# A nanobody against the Colossusvirus tail protein

Target, the Colossusvirus tail protein or a domain of it: MPHSLDAIANRVRMADPNLLHLSLEADLLHTLLLQSEWPPEWHHVTRFNPLDRLESAISLIERFFPGWDFGVQYRFDDKTDEKYASAVLSTPNGSTVYSEEVRGGCIAMPKATCLVLLRGLKDQLSHAA

Starting nanobody, numbered sequentially along the chain: QVQLVESGGGSAQPGGSLRLSCAVSGSIFSLFFPGWFRQAPGKQRELVARINSGLGSTNYADSVKGRFTISRDNGWNTVYLQSNSLKPEDSAVYYCNVFVQPEPGQGFEGYWGQGTQVTVSS

The predicted pose of the binder on its target:
Amino acid sequence: MPHSLDAIANRVRMADPNLLHLSLEADLLHTLLLQSEWPPEWHHVTRFNPLDRLESAISLIERFFPGWDFGVQYRFDDKTDEKYASAVLSTPNGSTVYSEEVRGGCIAMPKATCLVLLRGLKDQLSHAA
Amino acid sequence: QVQLVESGGGSAQPGGSLRLSCAVSGSIFSLFFPGWFRQAPGKQRELVARINSGLGSTNYADSVKGRFTISRDNGWNTVYLQSNSLKPEDSAVYYCNVFVQPEPGQGFEGYWGQGTQVTVSS
Repeated sequence: MPHSLDAIANRVRMADPNLLHLSLEADLLHTLLLQSEWPPEWHHVTRFNPLDRLESAISLIERFFPGWDFGVQYRFDDKTDEKYASAVLSTPNGSTVYSEEVRGGCIAMPKATCLVLLRGLKDQLSHAA
Repeated sequence: QVQLVESGGGSAQPGGSLRLSCAVSGSIFSLFFPGWFRQAPGKQRELVARINSGLGSTNYADSVKGRFTISRDNGWNTVYLQSNSLKPEDSAVYYCNVFVQPEPGQGFEGYWGQGTQVTVSS
């Protein structure tokens, strides 16, 4: 379980957000589908692309972490001319916080969101075991 | 380093208003979840209001919905809490809270202000 989440998270981190990653999208969703019962609409990869569509990635956050606060944004560091996408997932009282940051602008926001989801799932499943 | 300076607390009559401010300064690359918490004597600290970055939504405690409004100034890392129709039950120390990434590549940490007292006459 955590090993499978680690493997998919590593693949997501290495994926270039400027490219389409249909095989990785399918593997990500299959990995997540093994974790719980899913709405039927999420069984169709071609309609639910969390690495490509921010709305899809946010829907996963809402499914797995209902009631948690979520934020995603990108920042430009004008000193290095680099862009970063950051995602943060927090309990409402701030007692548990997960964060992820990747290089890339707004096109990398789905990637950051999926990574913070995977980090949160790994930690939650480790504490539930 | 990150510093939070709260202001705008004080005394009010029931039905009155106060506007709390929290200025966030220091090394700030990214800032998430600016918010206000409060703690009355003998009670646990509770969420009052929080802004969800990137989603545009806000969370309010049920006890303040419709009376309090949280906002931020986009050009100045400053968070406001407009507190209207104040009640004696709103008396507490109010704390500003943010999650900050000081530099790219670093993690996010939660920071708290020192607190500002709000007292509403009974």

All structures and effects described here are computed predictions, unverified by measurement.

## Polar contacts of the binding loops

The first mutant combines N52D and Q101R. In the starting design, our initial incumbent, Asn52 of CDR2 rests against the target's Asp69, and Gln101 of CDR3 hydrogen-bonds to the target's Glu101. Swap in this pair and the nanobody ends up a much weaker predicted binder. The model cannot place it reliably. Aspartate may repel Asp69, and arginine may be too long despite its complementary charge, but the effects cannot be separated.

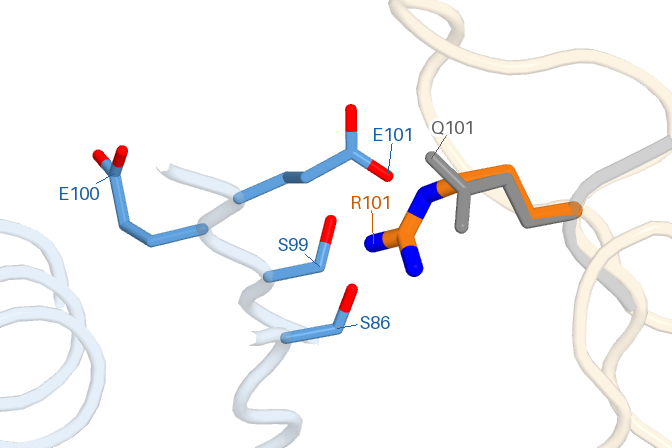
Q101R overlaid on the incumbent's pose near target Ser99 and Glu101, with the old side chain gray, the new one orange and target residues blue. Dashes in these pictures mark polar contacts in a single prediction; only those that persist from model to model count as bonds in the text.

Next come S30K and Q101F. The binder's Ser30, in CDR1, only grazes the target's Gln73, Arg75 and Ser86, while Gln101 bonds to Glu101. Our model suggests that these mutations severely hinder recognition of the target. No dependable pose emerges. Lysine would bring positive charge near Arg75, and phenylalanine cannot replace glutamine's hydrogen bond; either could contribute.

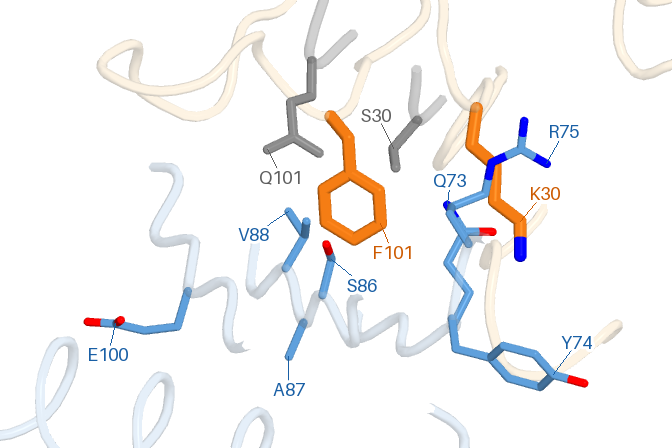
S30K and Q101F overlaid on the incumbent's pose near target Gln73, Arg75 and Ser86.

## CDR1 and CDR2 along the target's strands

Another mutant changes the lightly engaged Ser30 through S30D and adds L55S. The binder's Leu55 lies against the target's helical Ile58 and strand residue Phe70. According to the prediction, this variant binds far worse than the incumbent. Its position on the target is uncertain. Serine would give up a hydrophobic contact, although the aspartate could equally be responsible.

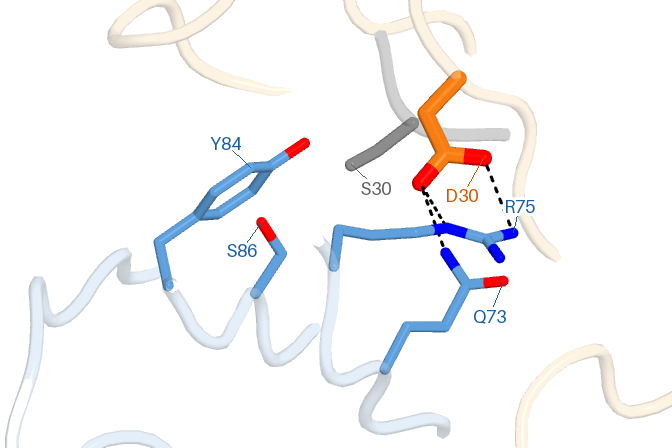
S30D, from the mutant with L55S, beside target Gln73, Arg75 and Ser86.

S30D is then paired with L55T, again replacing the leucine that touches Ile58 and Phe70. Following these mutations, predicted binding is sharply reduced. Again no pose is trustworthy. Threonine retains more nonpolar surface than serine, but the shared aspartate could mask any difference between them.

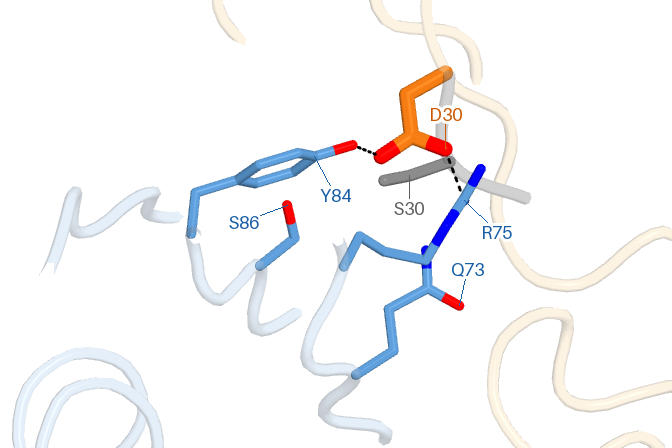
S30D, from the mutant with L55T, beside target Gln73, Arg75 and Tyr84.

F32Y and N59K alter contacts of very different extent. The binder's Phe32 covers the target's Gly71, Val72, Gln73, Ser86 and Val88, whereas its Asn59 just brushes Asp69. When both mutations are introduced into the incumbent, modelled binding is weakened. The complex is poorly defined. Tyrosine's hydroxyl might be hard to bury at this site, though the lysine cannot be excluded as the cause.

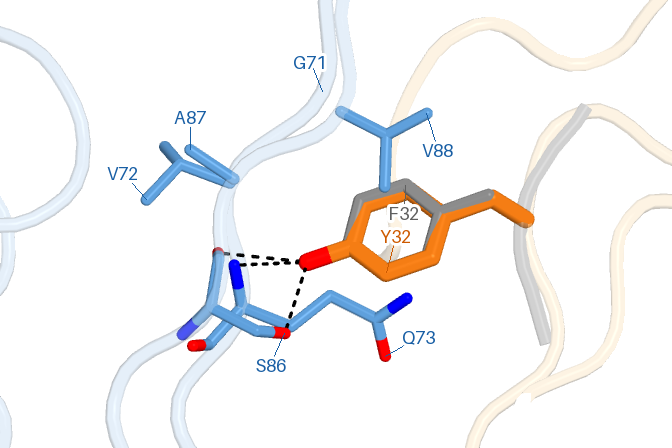
F32Y against target Gly71, Val72, Gln73 and Val88.

S30G and G54N both affect marginal contacts: Ser30 near the target's Gln73 and Arg75, and the binder's Gly54 near Val72. For this binder, the combination is predicted to hinder binding. Without a reliable pose, the contacts offer little explanation. Asparagine may be too polar for the surface around Val72 and Phe70.

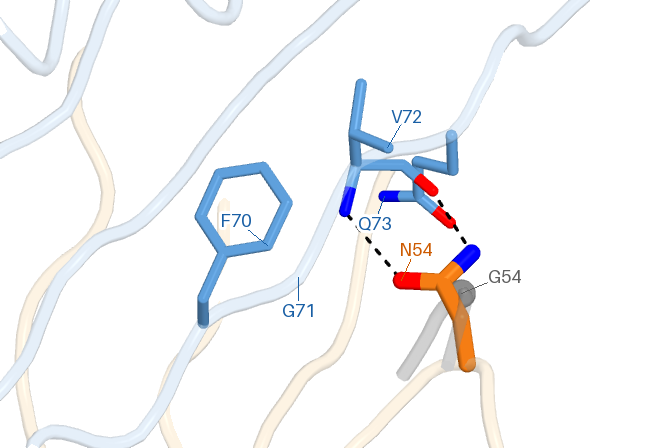
G54N near target Phe70, Gly71 and Val72.

S30D now appears alone, replacing the serine that skims Gln73, Arg75 and Ser86. Swap it in and the nanobody is expected to be a much weaker binder. The model finds no convincing placement. One might have anticipated a salt bridge to Arg75, and the contacts do not explain the loss. This mutation alone could account for both Leu55 results, which therefore say little about leucine.

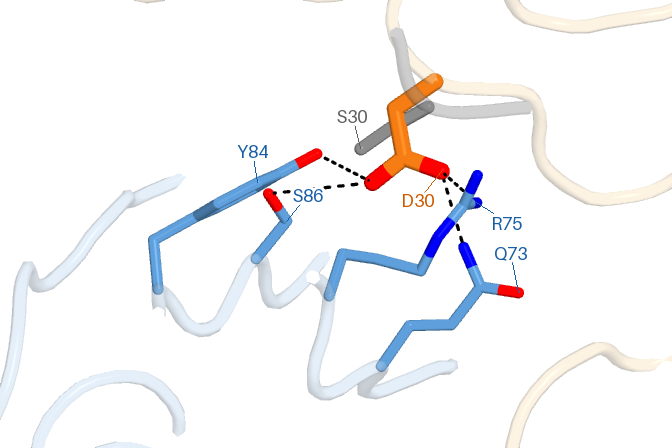
S30D alone beside target Gln73, Arg75, Tyr84 and Ser86.

## The binder's phenylalanines

G54L enlarges the glycine next to the target's Val72, while F99N replaces a CDR3 ring resting on the target's Gly94 and Val97. Our model suggests that the pair hinders recognition. The binding mode is unresolved. Asparagine is plausibly a poor partner for valine, but leucine's own effect remains unknown.

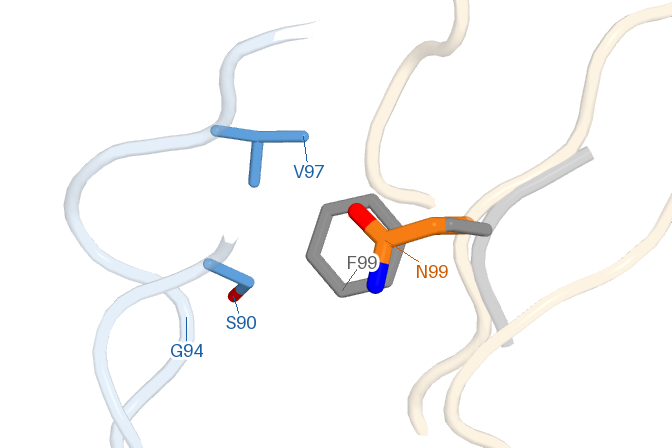
F99N near target Ser90, Gly94 and Val97.

F33L and G54D follow. The binder's Phe33 spreads over the target's Asp69, Phe70, Gly71, Val88 and Ser90; Gly54 hardly reaches Val72. According to the prediction, this mutant binds far worse than the incumbent. It has no well-supported pose. Leucine may cover the strands less fully than a flat ring, and aspartate would put charge beside nonpolar residues.

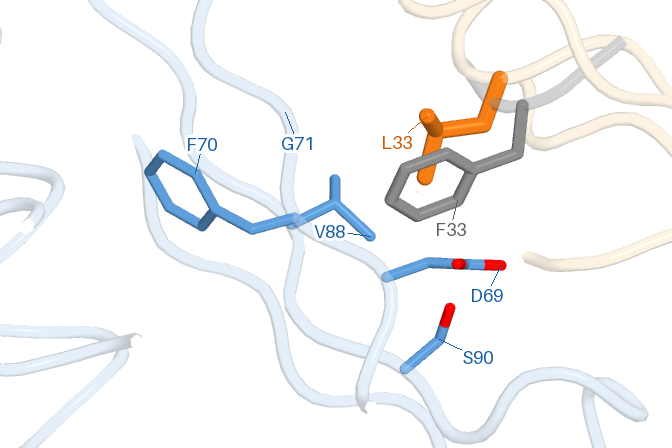
F33L over target Asp69, Phe70, Gly71, Val88 and Ser90.

F29G accompanies Q101Y. The binder's Phe29 leans on the target's Arg75, Asp77 and Tyr84 and makes a backbone hydrogen bond to Arg75; Gln101 pairs with Glu101. Following these mutations, computed binding is reduced. The model again leaves the placement in doubt. Glycine removes the ring's packing, and tyrosine may not reproduce glutamine's bonding geometry. All three Gln101 replacements fare poorly, but none is tested alone.

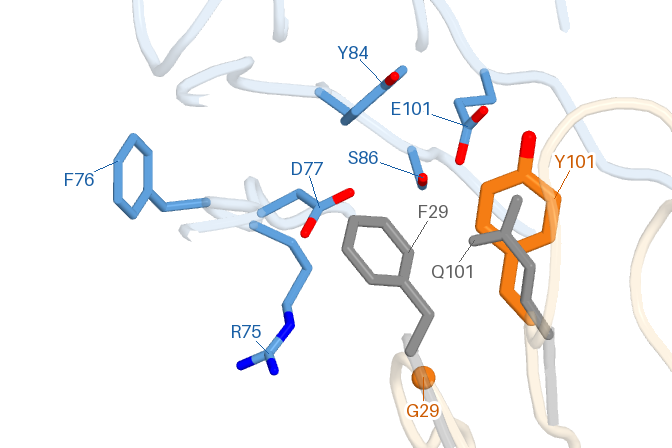
F29G and Q101Y overlaid on the incumbent's pose near target Arg75, Asp77, Tyr84 and Glu101.

## Around the target's Gln73 and Val97

L31S changes a CDR1 leucine that only lightly touches the target's Gln73, and G107P changes a CDR3 glycine with no persistent target contact. When these are introduced into the incumbent, predicted binding is improved. Ser31 makes a backbone hydrogen bond to Gln73, and the neighbouring Ser30 also bonds to that residue. Pro107 still makes no lasting contact. Serine may let CDR1 settle closer, and proline may stiffen CDR3, so neither can take sole credit. This mutant becomes the incumbent.

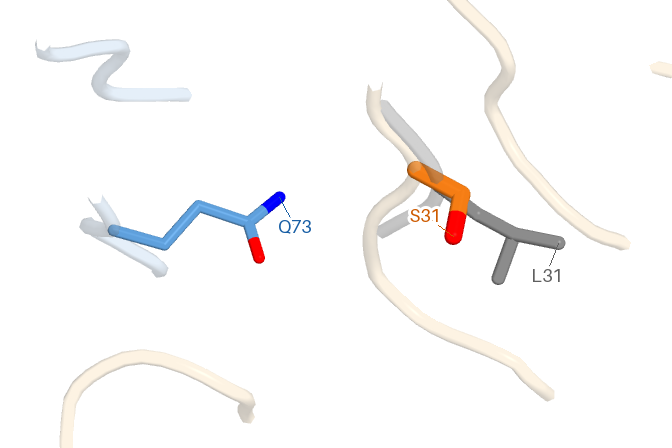
L31S beside target Gln73.

F99I replaces the binder ring that, in the new incumbent, rests on the target's Val97. For this binder, the mutation is predicted to help binding. Ile99 touches the same valine, so the contacts alone do not explain the gain. A compact, branched hydrophobic side chain may fit better, which is compatible with the poor showing of the mutant carrying polar asparagine here. F99I is carried forward.

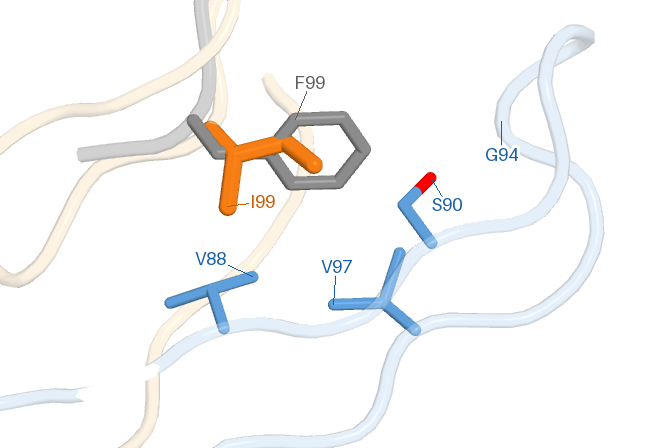
F99I near target Val88, Ser90, Gly94 and Val97.

## From the target's Arg75 to its Asp69

S30G is now paired with G54F. In the incumbent, Ser30 hydrogen-bonds to the target's Gln73, and Gly54 makes only glancing contact with Phe70 and Gly71. Swap in both and the nanobody ends up a stronger predicted binder.

Phe54 nestles against the target's Ile58, Phe70, Gly71 and Val72, while Gly30 merely grazes Gln73 and Arg75. Elsewhere, the binder's Phe108 gains a backbone hydrogen bond to Ser99, and its Asn59 loses a bond to Asp69. The ring probably fills a hydrophobic patch that asparagine and aspartate would suit poorly; the earlier leucine is hard to judge because it came with F99N. Neither mutation is isolated here, and both pass into the incumbent.

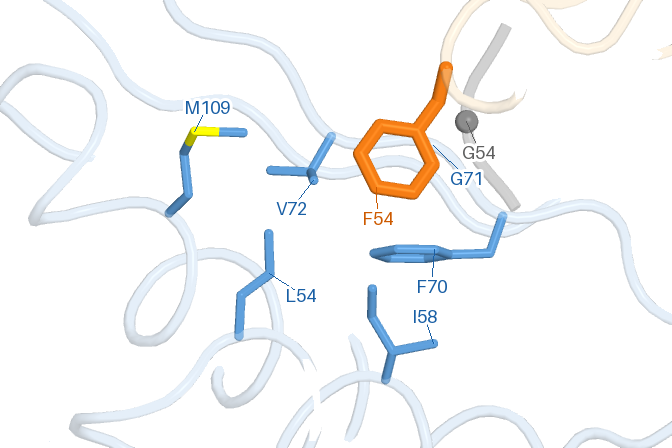
G54F against target Ile58, Phe70, Gly71 and Val72.

F29W and G30A enlarge adjacent CDR1 residues. Phe29 now contacts the target's Arg75, Phe76, Asp77 and Tyr84, and Gly30 sits loosely by Gln73 and Arg75. Our model suggests that the pair has no appreciable effect on recognition. Trp29 keeps the backbone bond to Arg75 and most of the packing, but not Tyr84; Ala30 remains peripheral. The binder also loses Ser31's bond to Gln73, Arg50's bond to the Pro92 backbone and Pro104's contact with Asp77. The larger ring may offset these losses. The incumbent stays.

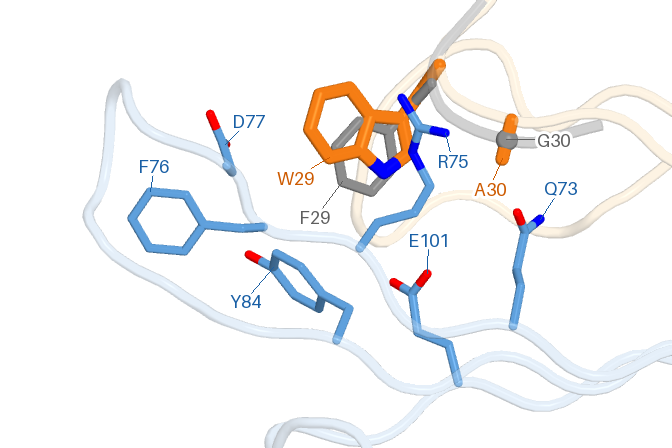
F29W and G30A near target Gln73, Arg75, Phe76, Asp77 and Tyr84.

R50Q replaces a CDR2 arginine that forms a salt bridge with the target's Asp69 and hydrogen-bonds to Ser90 and the backbone of Thr91 and Pro92. According to the prediction, this variant binds worse than the incumbent. Gln50 scarcely reaches Asp69 and Pro92, and the binder's Pro104 loses contact with Asp77. Shorter and neutral, glutamine apparently cannot sustain the network, so Arg50 is retained.

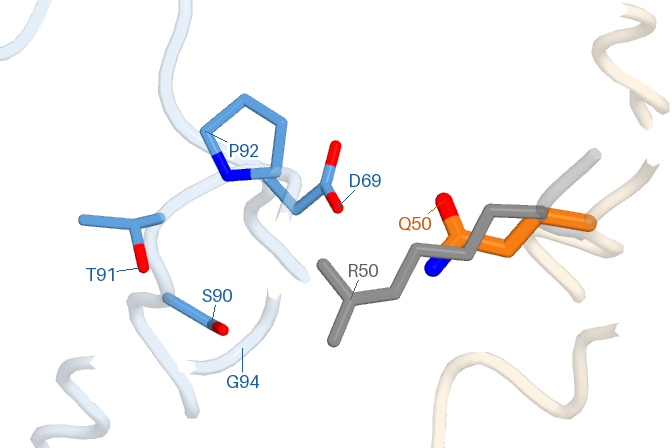
R50Q near target Asp69, Ser90, Thr91 and Pro92.

## The interface as a whole

The best design carries S30G, L31S, G54F, F99I and G107P. It has a confidently modelled interface and is predicted to bind far better than the starting nanobody.

Final sequence: QVQLVESGGGSAQPGGSLRLSCAVSGSIFGSFFPGWFRQAPGKQRELVARINSFLGSTNYADSVKGRFTISRDNGWNTVYLQSNSLKPEDSAVYYCNVIVQPEPGQPFEGYWGQGTQVTVSS

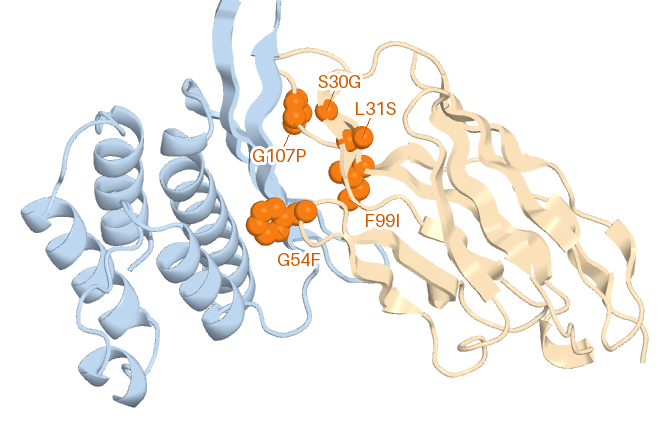
The final complex, with the target pale blue, the binder pale orange and side chains that differ from the start as orange spheres.

The predictions favor hydrophobic cover for the target's exposed strands. The binder's Phe32 and Phe33 lie over the surface around Gly71 and Val88, Phe54 reaches Ile58 and Phe70, and Phe108 covers Ser86, Val88 and Ser99. Position 29 accepts a large aromatic ring beside Arg75, while position 99 does better with isoleucine than phenylalanine against Val97.

Polar anchors surround this packing. The clearest is the binder's Arg50, whose charge and reach suit the target's Asp69 and nearby loop. Gln101 bonded to Glu101 is worth keeping, as are Ser31 beside Gln73 and Pro107, though these rest on paired mutations.

The model favors a small, neutral residue at binder position 30. Aspartate there and glutamine at 50 are the clearest things to avoid. Evidence from double mutants also argues, less firmly, against lysine at 30, aspartate at 52, polar residues at 54 or 99, and removing the rings at 29 or 33.